# Fitting a nanobody to the strands of RaiA

A phenylalanine juts from a strand of ribosome-associated translation inhibitor RaiA from Christiangramia, offering a greasy ring on a surface rich in charged side chains. The designs below explored this site with a nanobody. All structures, and every verdict on whether binding grew, shrank or held, came from computation rather than experiment.

Target, possibly a single domain of the protein: MLAQIQFVKIPTSEALTTYTQNKLKKLTDRFEMINSIDVYFKLENDPGGTGKICEIECSIPGTKVFAATSQHYYEHAVKIALAEIEKQLKKRKAVMMAH

Starting nanobody: QVQLVETGGGLVQAGGSLRLSCAASGNIFRFARMGWFRQAPGKQRELVAAIYSGGSTKYADSVKGRFTISRDNTKGSVYLQMNSLKPEDTAVYYCAAPGPGPGGLAYRYWGRGTQVTVSS

Predicted complex (target, then binder):
């Protein structure tokens, strides 16, 4: 599977999985150099109530790019982490095209 | 490859201040949870301060009000500002992070540490 979503020591969510899969499809349609994507959902006991973590690791030729964020809602964490991944992918695409 | 490197340690008089910095290779820790730990000779390593991925902080009781953890998400650097230092703060200070992946939130990545010595 090109993309894998894991719930680390927390209950699974079909709704969050579907939401995340739809967002990941849009990313992979835009960036053909992506070899694989791993998404990890975690929960930390954050005093500020923003302990819902989304980690995204994206493998591309020669390297990996990574983003993580912690928010009040997992869906918000997905959006923010993907925005950071997209920034990194754009930079990498520019470097790869310069060769 | 992820490496954590601490800087800013040294010798300081009691009542003085130091600022420790933790730099990570690459961007992998820009938004990650990070902790500062210390280990004095003959003692177990203890958590001093943590900054969570969302920006909330936690401190050991022995340092509350004197130490401040902060992060520059643009640079991916994490800092420990240590004020009103006491001889009992003397230790090797380490930065640490859980890192990505399925391993949960245990601190798996550690720097080599920086010595902080507080003279009376």
């Amino acid at each position: 599977m090109l993309a894998q979503i894991q719930f680390v020591k927390i209950p699974t969510s079909e709704a969050l999985t579907t939401y995340t899969q739809n967002k990941l499809k849009k990313l992979t349609d835009r960036f053909e150099m992506i070899n694989s994507i791993d998404v990890y959902f975690k929960l930390e006991n954050d005093p500020g109530g923003t302990g819902k973590i989304c980690e995204i690791e994206c493998s591309i030729p020669g390297t990996k790019v990574f983003a993580a964020t912690s928010q009040h809602y997992y869906e918000h964490a997905v959006k923010i982490a993907l925005a950071e991944i997209e920034k990194q992918l754009k930079k990498r695409k520019a470097v790869m095209m310069a060769h | 490859q992820v490496q954590l490197v601490e800087t800013g340690g040294g010798l300081v008089q009691a009542g003085g201040s130091l600022r420790l910095s933790c730099a990570a290779s690459g961007n992998i820790f820009r938004f990650a949870r990070m902790g500062w730990f210390r280990q004095a000779p003959g003692k177990q390593r203890e958590l001093v301060a943590a900054i969570y991925s969302g920006g909330s902080t936690k401190y050991a009781d022995s340092v509350k009000g004197r130490f401040t953890i902060s992060r520059d998400n643009t640079k991916g650097s994490v800092y420990l500002q240590m004020n009103s230092l006491k001889p009992e703060d003397t230790a090797v200070y380490y930065c640490a992070a859980p890192g990505p992946g399925p391993g949960g939130l245990a601190y798996r990545y550690w720097g080599r540490g920086t010595q902080v010595t507080v003279s009376s």

Residues are numbered sequentially along each chain, without an antibody numbering scheme. At the start, the binder's CDR1 lay against target F66, A68 and the helix residue E84. CDR2 met target E44 and the loop around D46, while CDR3 crossed the strands carrying Y40, K42 and E55. Each design was made from the running best, initially this nanobody, and compared with it.

## CDR2 and the target's acidic loop

The replacement Y52->F in CDR2 left predicted affinity about the same. Phenylalanine rested against target E44, D46 and P47 just as tyrosine had, suggesting that the ring mattered more than its hydroxyl in this pose. The running best kept tyrosine.

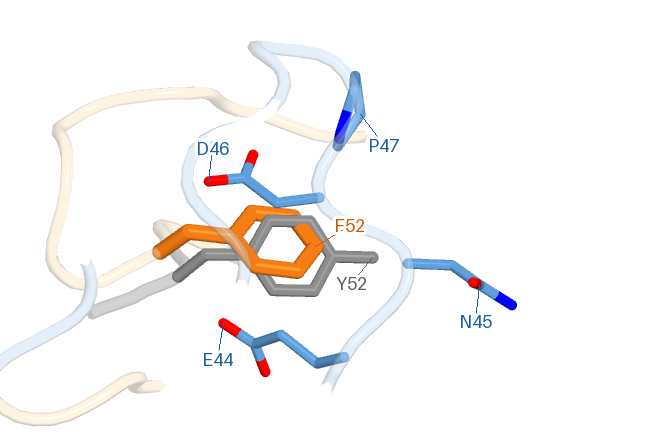
Y52->F beside target E44, D46 and P47, with the old side chain gray, the new one orange and the target's residues blue. In every panel, a dashed line is a polar contact in that particular model; only those that persist from model to model count as bonds in the text.

With S56->D, the nanobody was predicted to bind worse. Serine had hydrogen-bonded to target D46 and the backbone of G48, whereas the variant could not be placed reliably. In the starting arrangement, aspartate would probably have brought one negative charge up against another.

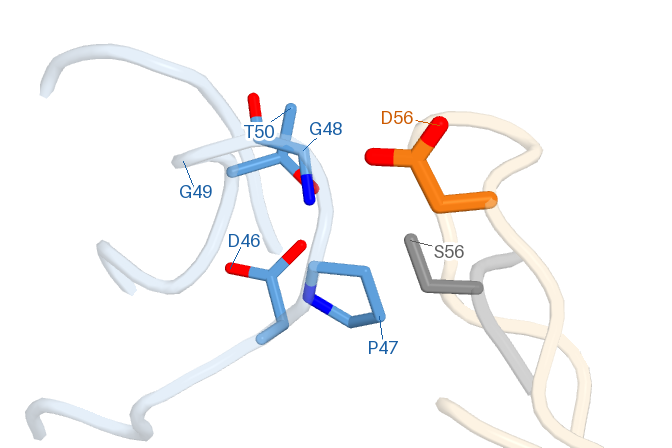
S56->D near target D46, P47 and G48.

The combination S56->Y/P102->R/G104->W was computed to be strongly unfavorable. Besides the serine's hydrogen bonds, it disturbed two CDR3 contacts: P102 against target Y40, and the backbone of G104 bonded to target K42. No dependable pose emerged. Crowding by the larger side chains was plausible, but no single replacement could be blamed.

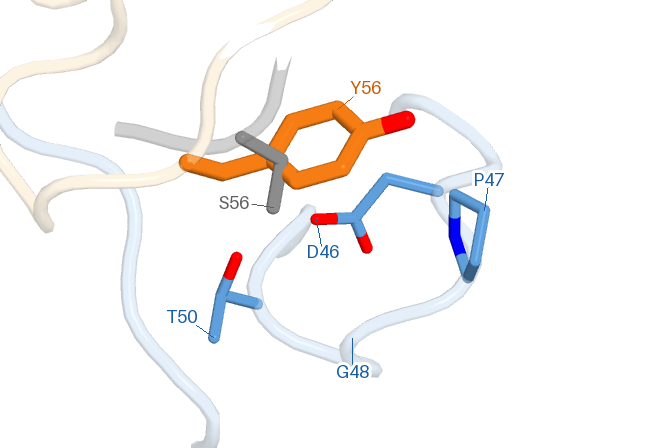
S56->Y near target D46, P47, G48 and T50.

## CDR3 across the strands

Predicted affinity fell with L105->D. Leucine had lain against target K42 and E44, whose side chains offer hydrocarbon stems beneath their charged tips. The variant's position was uncertain, but a short carboxylate would presumably cover those stems poorly and could repel E44.

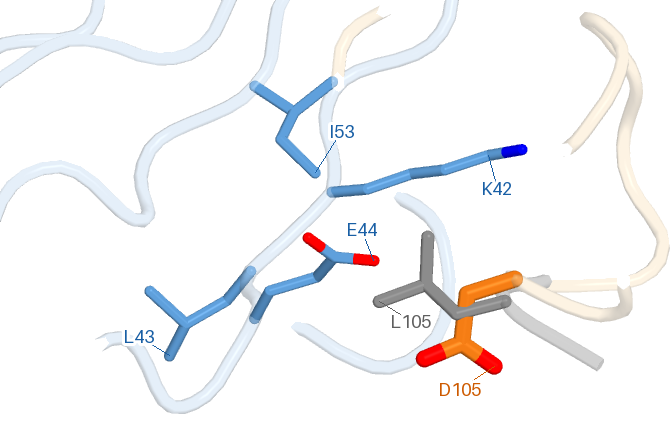
L105->D beside target K42, E44 and I53.

G101->R made the nanobody far less likely to bind, by the model. Glycine had used its backbone to hydrogen-bond with target K42 and E55. Although arginine might seem a natural partner for E55, no convincing complex was found. Such a close backbone approach may depend on glycine's small size and flexibility.

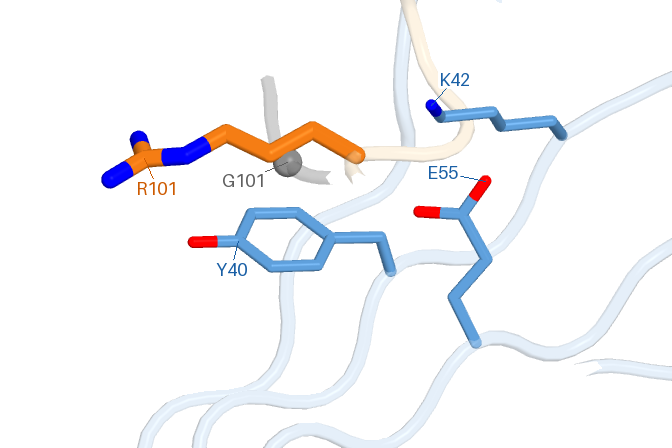
G101->R near target Y40, K42 and E55, with the variant laid onto the earlier design's pose.

## CDR1 and CDR2 between phenylalanine and loop

A32->L in CDR1 was computed to be favorable. Alanine had made no lasting contact, but leucine reached target F66, and the neighboring binder residue F31 gained contacts with F66 and A67. Covering more of the exposed ring with nonpolar side chains probably helped. This design became the running best.

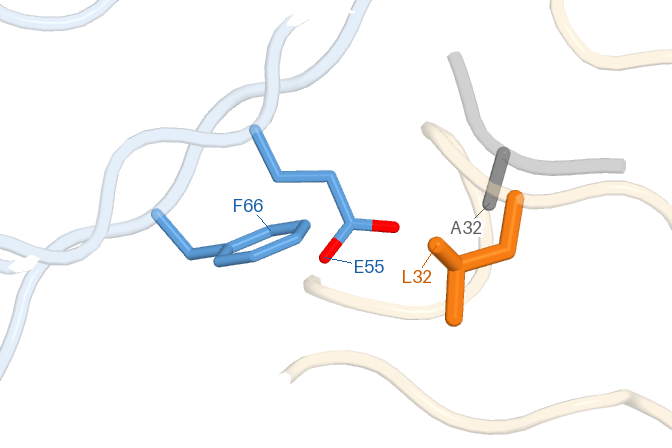
A32->L beside target E55 and F66.

Predicted affinity dropped steeply with Y52->P. Proline kept none of tyrosine's contacts with target E44, D46 and P47. Binder S56 also let go of D46 and P47, and F31 of F66, although S53 gained a hydrogen bond to the backbone of target S70. Proline probably both removed a broad contact surface and distorted CDR2.

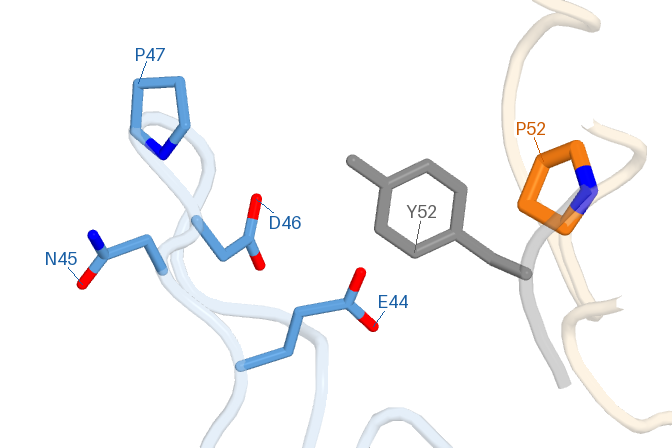
Y52->P near target E44, D46 and P47.

T57->W was computed to be roughly neutral. Like threonine, tryptophan only grazed target P47, and binder S56 lost its contact with that proline. Extra bulk seemed to offer little at the edge of the interface, and the replacement was not kept.

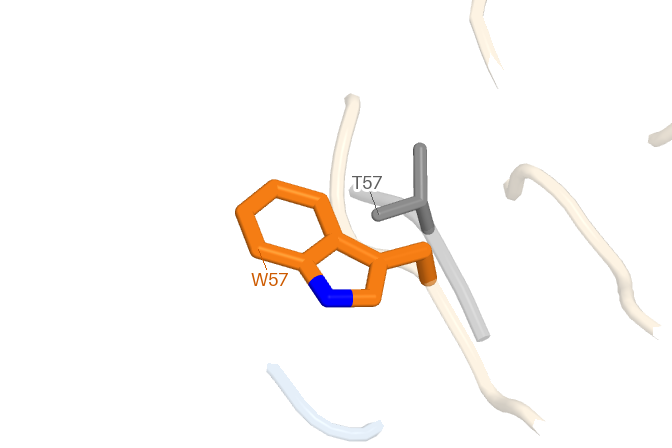
T57->W, with no target residue close enough to be drawn.

The design carrying R30->D was predicted to bind worse. Arginine had formed a salt bridge with target E84, while aspartate, shorter and opposite in charge, found no steady partner. The pose shifted: binder L32 gained target A68, but I28 and F31 left F66, and F31 also left A67. The cost may therefore have included nonpolar contact as well as the charge pair.

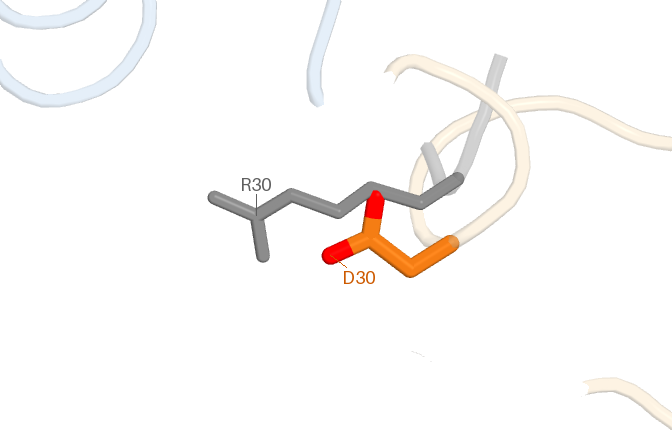
R30->D, with the old binder laid onto the new pose and no target residue close enough to be drawn.

Y52->H lowered predicted affinity. Histidine hydrogen-bonded to target E44 but gave up tyrosine's broad contact with E44, D46 and P47. As the nanobody moved, its L32 reached target A68 and its P100 reached Y40 and E57, while R30 lost its salt bridge and F31 left F66 and A67. Taken with the phenylalanine and proline results, this suggested that position 52 preferred a larger, less polar ring.

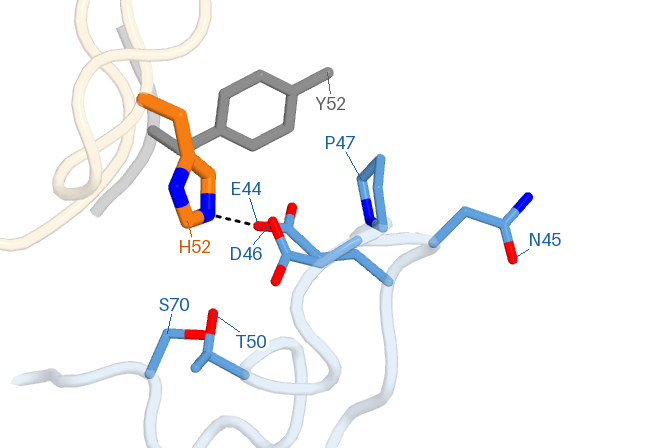
Y52->H among target E44, D46, P47 and S70.

## The three CDRs around the site

I28->L/G101->P/L105->I was predicted to bind far worse. Binder I28 had touched target F66, G101 had bonded to K42 and E55, and L105 had covered K42, E44 and I53. The variant had no trustworthy pose. Proline lacks a backbone NH and restricts the chain, making position 101 a reasonable suspect, but the replacements were not tested separately.

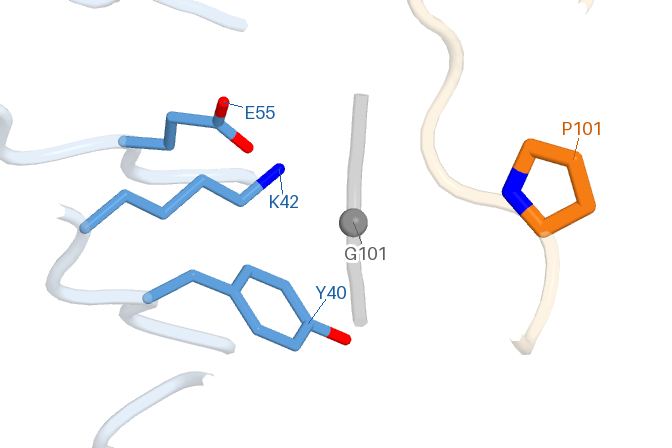
G101->P near target Y40, K42 and E55, with the variant laid onto the earlier design's pose.

S56->N was computed to be unfavorable. Asparagine preserved serine's hydrogen bond to target D46 and its contact with P47, but lost the bond to the G48 backbone. Binder L32 also parted from target F66. Since even a neutral replacement fared worse, serine's compact shape apparently suited this pose.

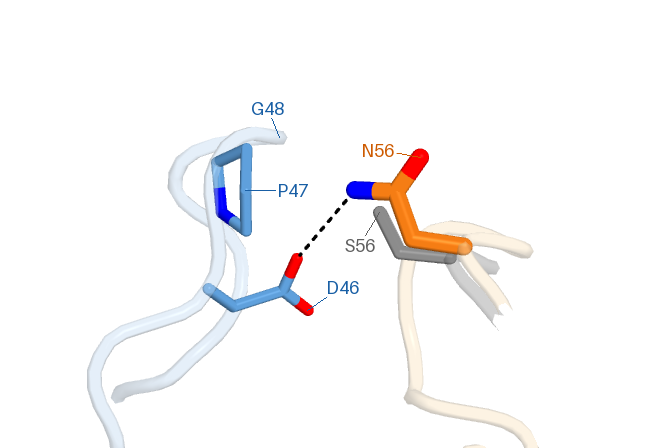
S56->N beside target D46, P47 and G48, with the old binder laid onto the new pose.

After P102->Y, binding was less likely, by the model. Tyrosine lay against target Y40 as proline had, while binder L105 lost touch with target I53. The contacts explained little, though proline's rigidity may have helped to shape CDR3.

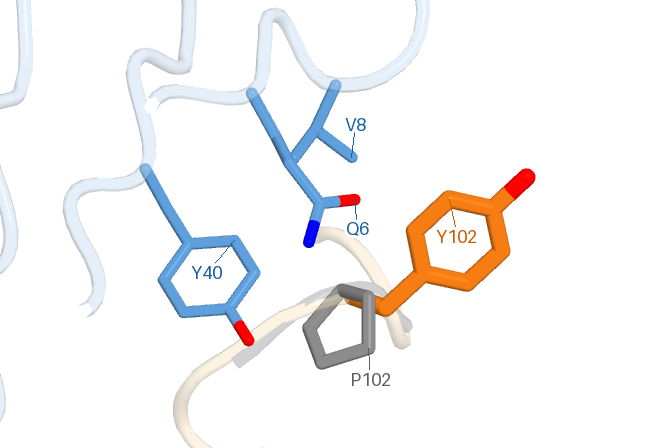
P102->Y beside target Q6, V8 and Y40.

Predicted affinity rose with G54->S/S56->D/P100->F. In CDR3, proline had touched only target F66, whereas phenylalanine spread across Y40, E55, I56, E57 and F66. In CDR2, G54 had brushed target D46 and S70, and S56 had held the loop, but neither replacement made steady contact. The pose shifted, bringing binder N27 and F29 onto F66 in place of I28 and F31. N27 also hydrogen-bonded to target Q88, and R30 lost its salt bridge with E84.

This design became the running best, although S56->D alone had been unfavorable in the model. The new pose may have made aspartate tolerable by disengaging it from the loop. The phenylalanine was an appealing explanation for the gain, but this design could not apportion credit.

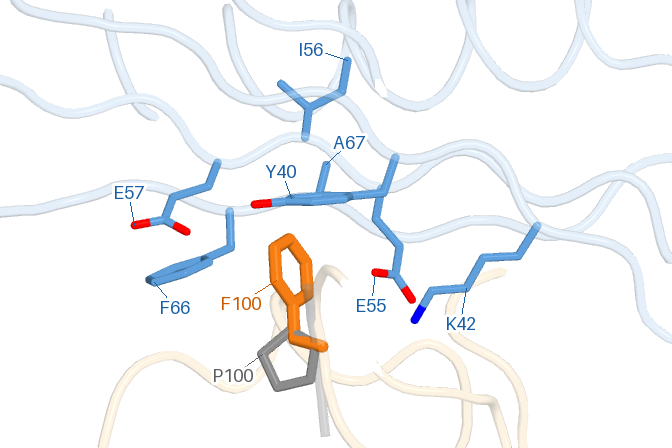
P100->F among target Y40, E55, I56, E57 and F66.

## CDR1 and CDR3 on the strands and helix

With L32->V, the nanobody was predicted to bind better. In the shifted pose, leucine had sat against target I53, A68, T69 and S70, and valine kept those contacts. Binder Y52 gained a hydrogen bond to target E44, while F29 left F66. The smaller side chain may have fitted this new setting more comfortably, so leucine's earlier advantage over alanine need not have reflected a general preference for bulk. The valine design became the running best.

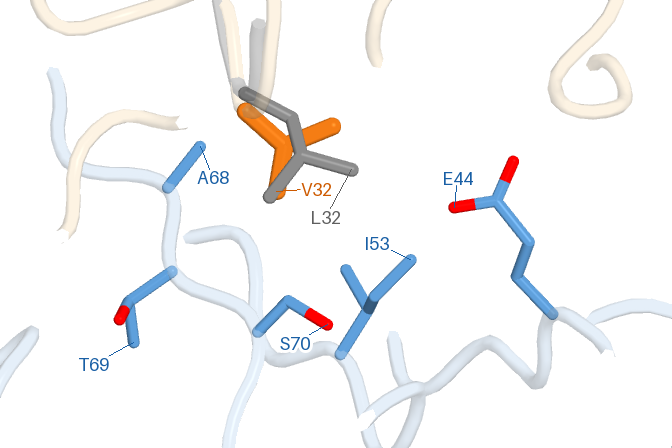
L32->V beside target I53, A68, T69 and S70.

F29->L reduced predicted affinity. The backbone hydrogen bond with target A68 survived, as did contact with E84, but leucine did not touch Q88. Phenylalanine's longer, flat side chain probably covered the helix better.

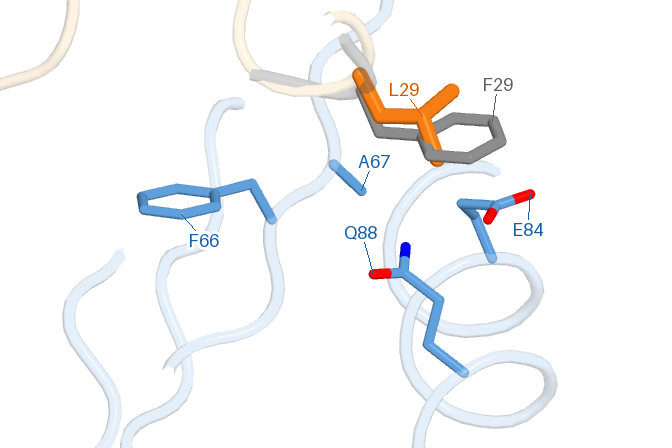
F29->L near target F66, A67, E84 and Q88.

F100->N was computed to be unfavorable. Asparagine retained contact with target F66 but lost Y40, E55, I56 and E57. Elsewhere, binder N27 left F66, V32 left A68, and K58 lost a salt bridge with target D46. Binder D56 gained a hydrogen bond to target T50 but came close to the like-charged D46. These changes supported the idea that a broad ring at position 100 steadied the interface.

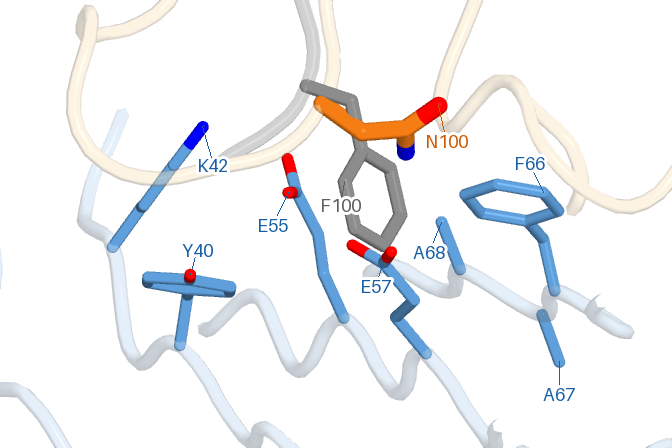
F100->N near target Y40, E55, E57 and F66.

## The whole interface

The best design overall carried A32->V/G54->S/S56->D/P100->F. It was predicted to bind far better than the starting nanobody, and its interface was modelled with confidence.

Final nanobody: QVQLVETGGGLVQAGGSLRLSCAASGNIFRFVRMGWFRQAPGKQRELVAAIYSSGDTKYADSVKGRFTISRDNTKGSVYLQMNSLKPEDTAVYYCAAPGFGPGGLAYRYWGRGTQVTVSS

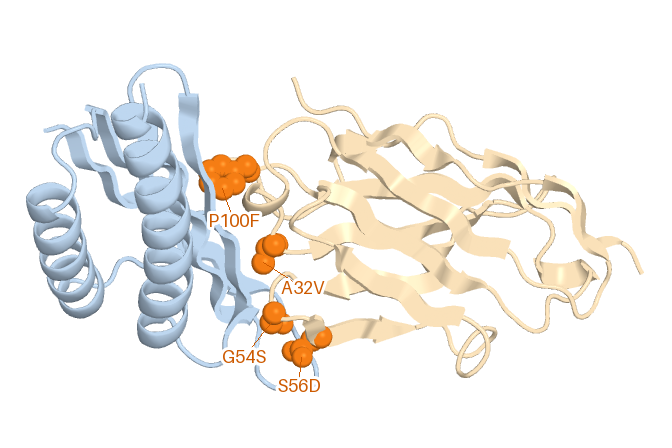
The whole final complex, with the target pale blue, the binder pale orange and the side chains that differ from the start as orange spheres.

For this target, the predictions favored nonpolar cover over the strands and adjoining helix. That meant a broad aromatic ring at binder position 100, spanning target Y40 to F66, and another at 29, against E84 and Q88. Compact valine suited position 32, beside target I53 and A68. In CDR3, the model preferred glycine at 101 for backbone bonds to K42 and E55, proline at 102 against Y40, and leucine at 105 over K42, E44 and I53.

Polar contacts completed the modelled interface. Binder R33 and K58 paired with target E44 and D46, Y52 hydrogen-bonded to E44, and N27 to Q88, while N27 and R30 also lay against F66.

The predictions argued against replacing G101, putting proline or histidine at 52, or placing aspartate at 30 or 105 near the target's glutamates. Position 56 depended on context: serine was favored while it held the D46 loop, and aspartate was carried forward only with other replacements and a shifted pose.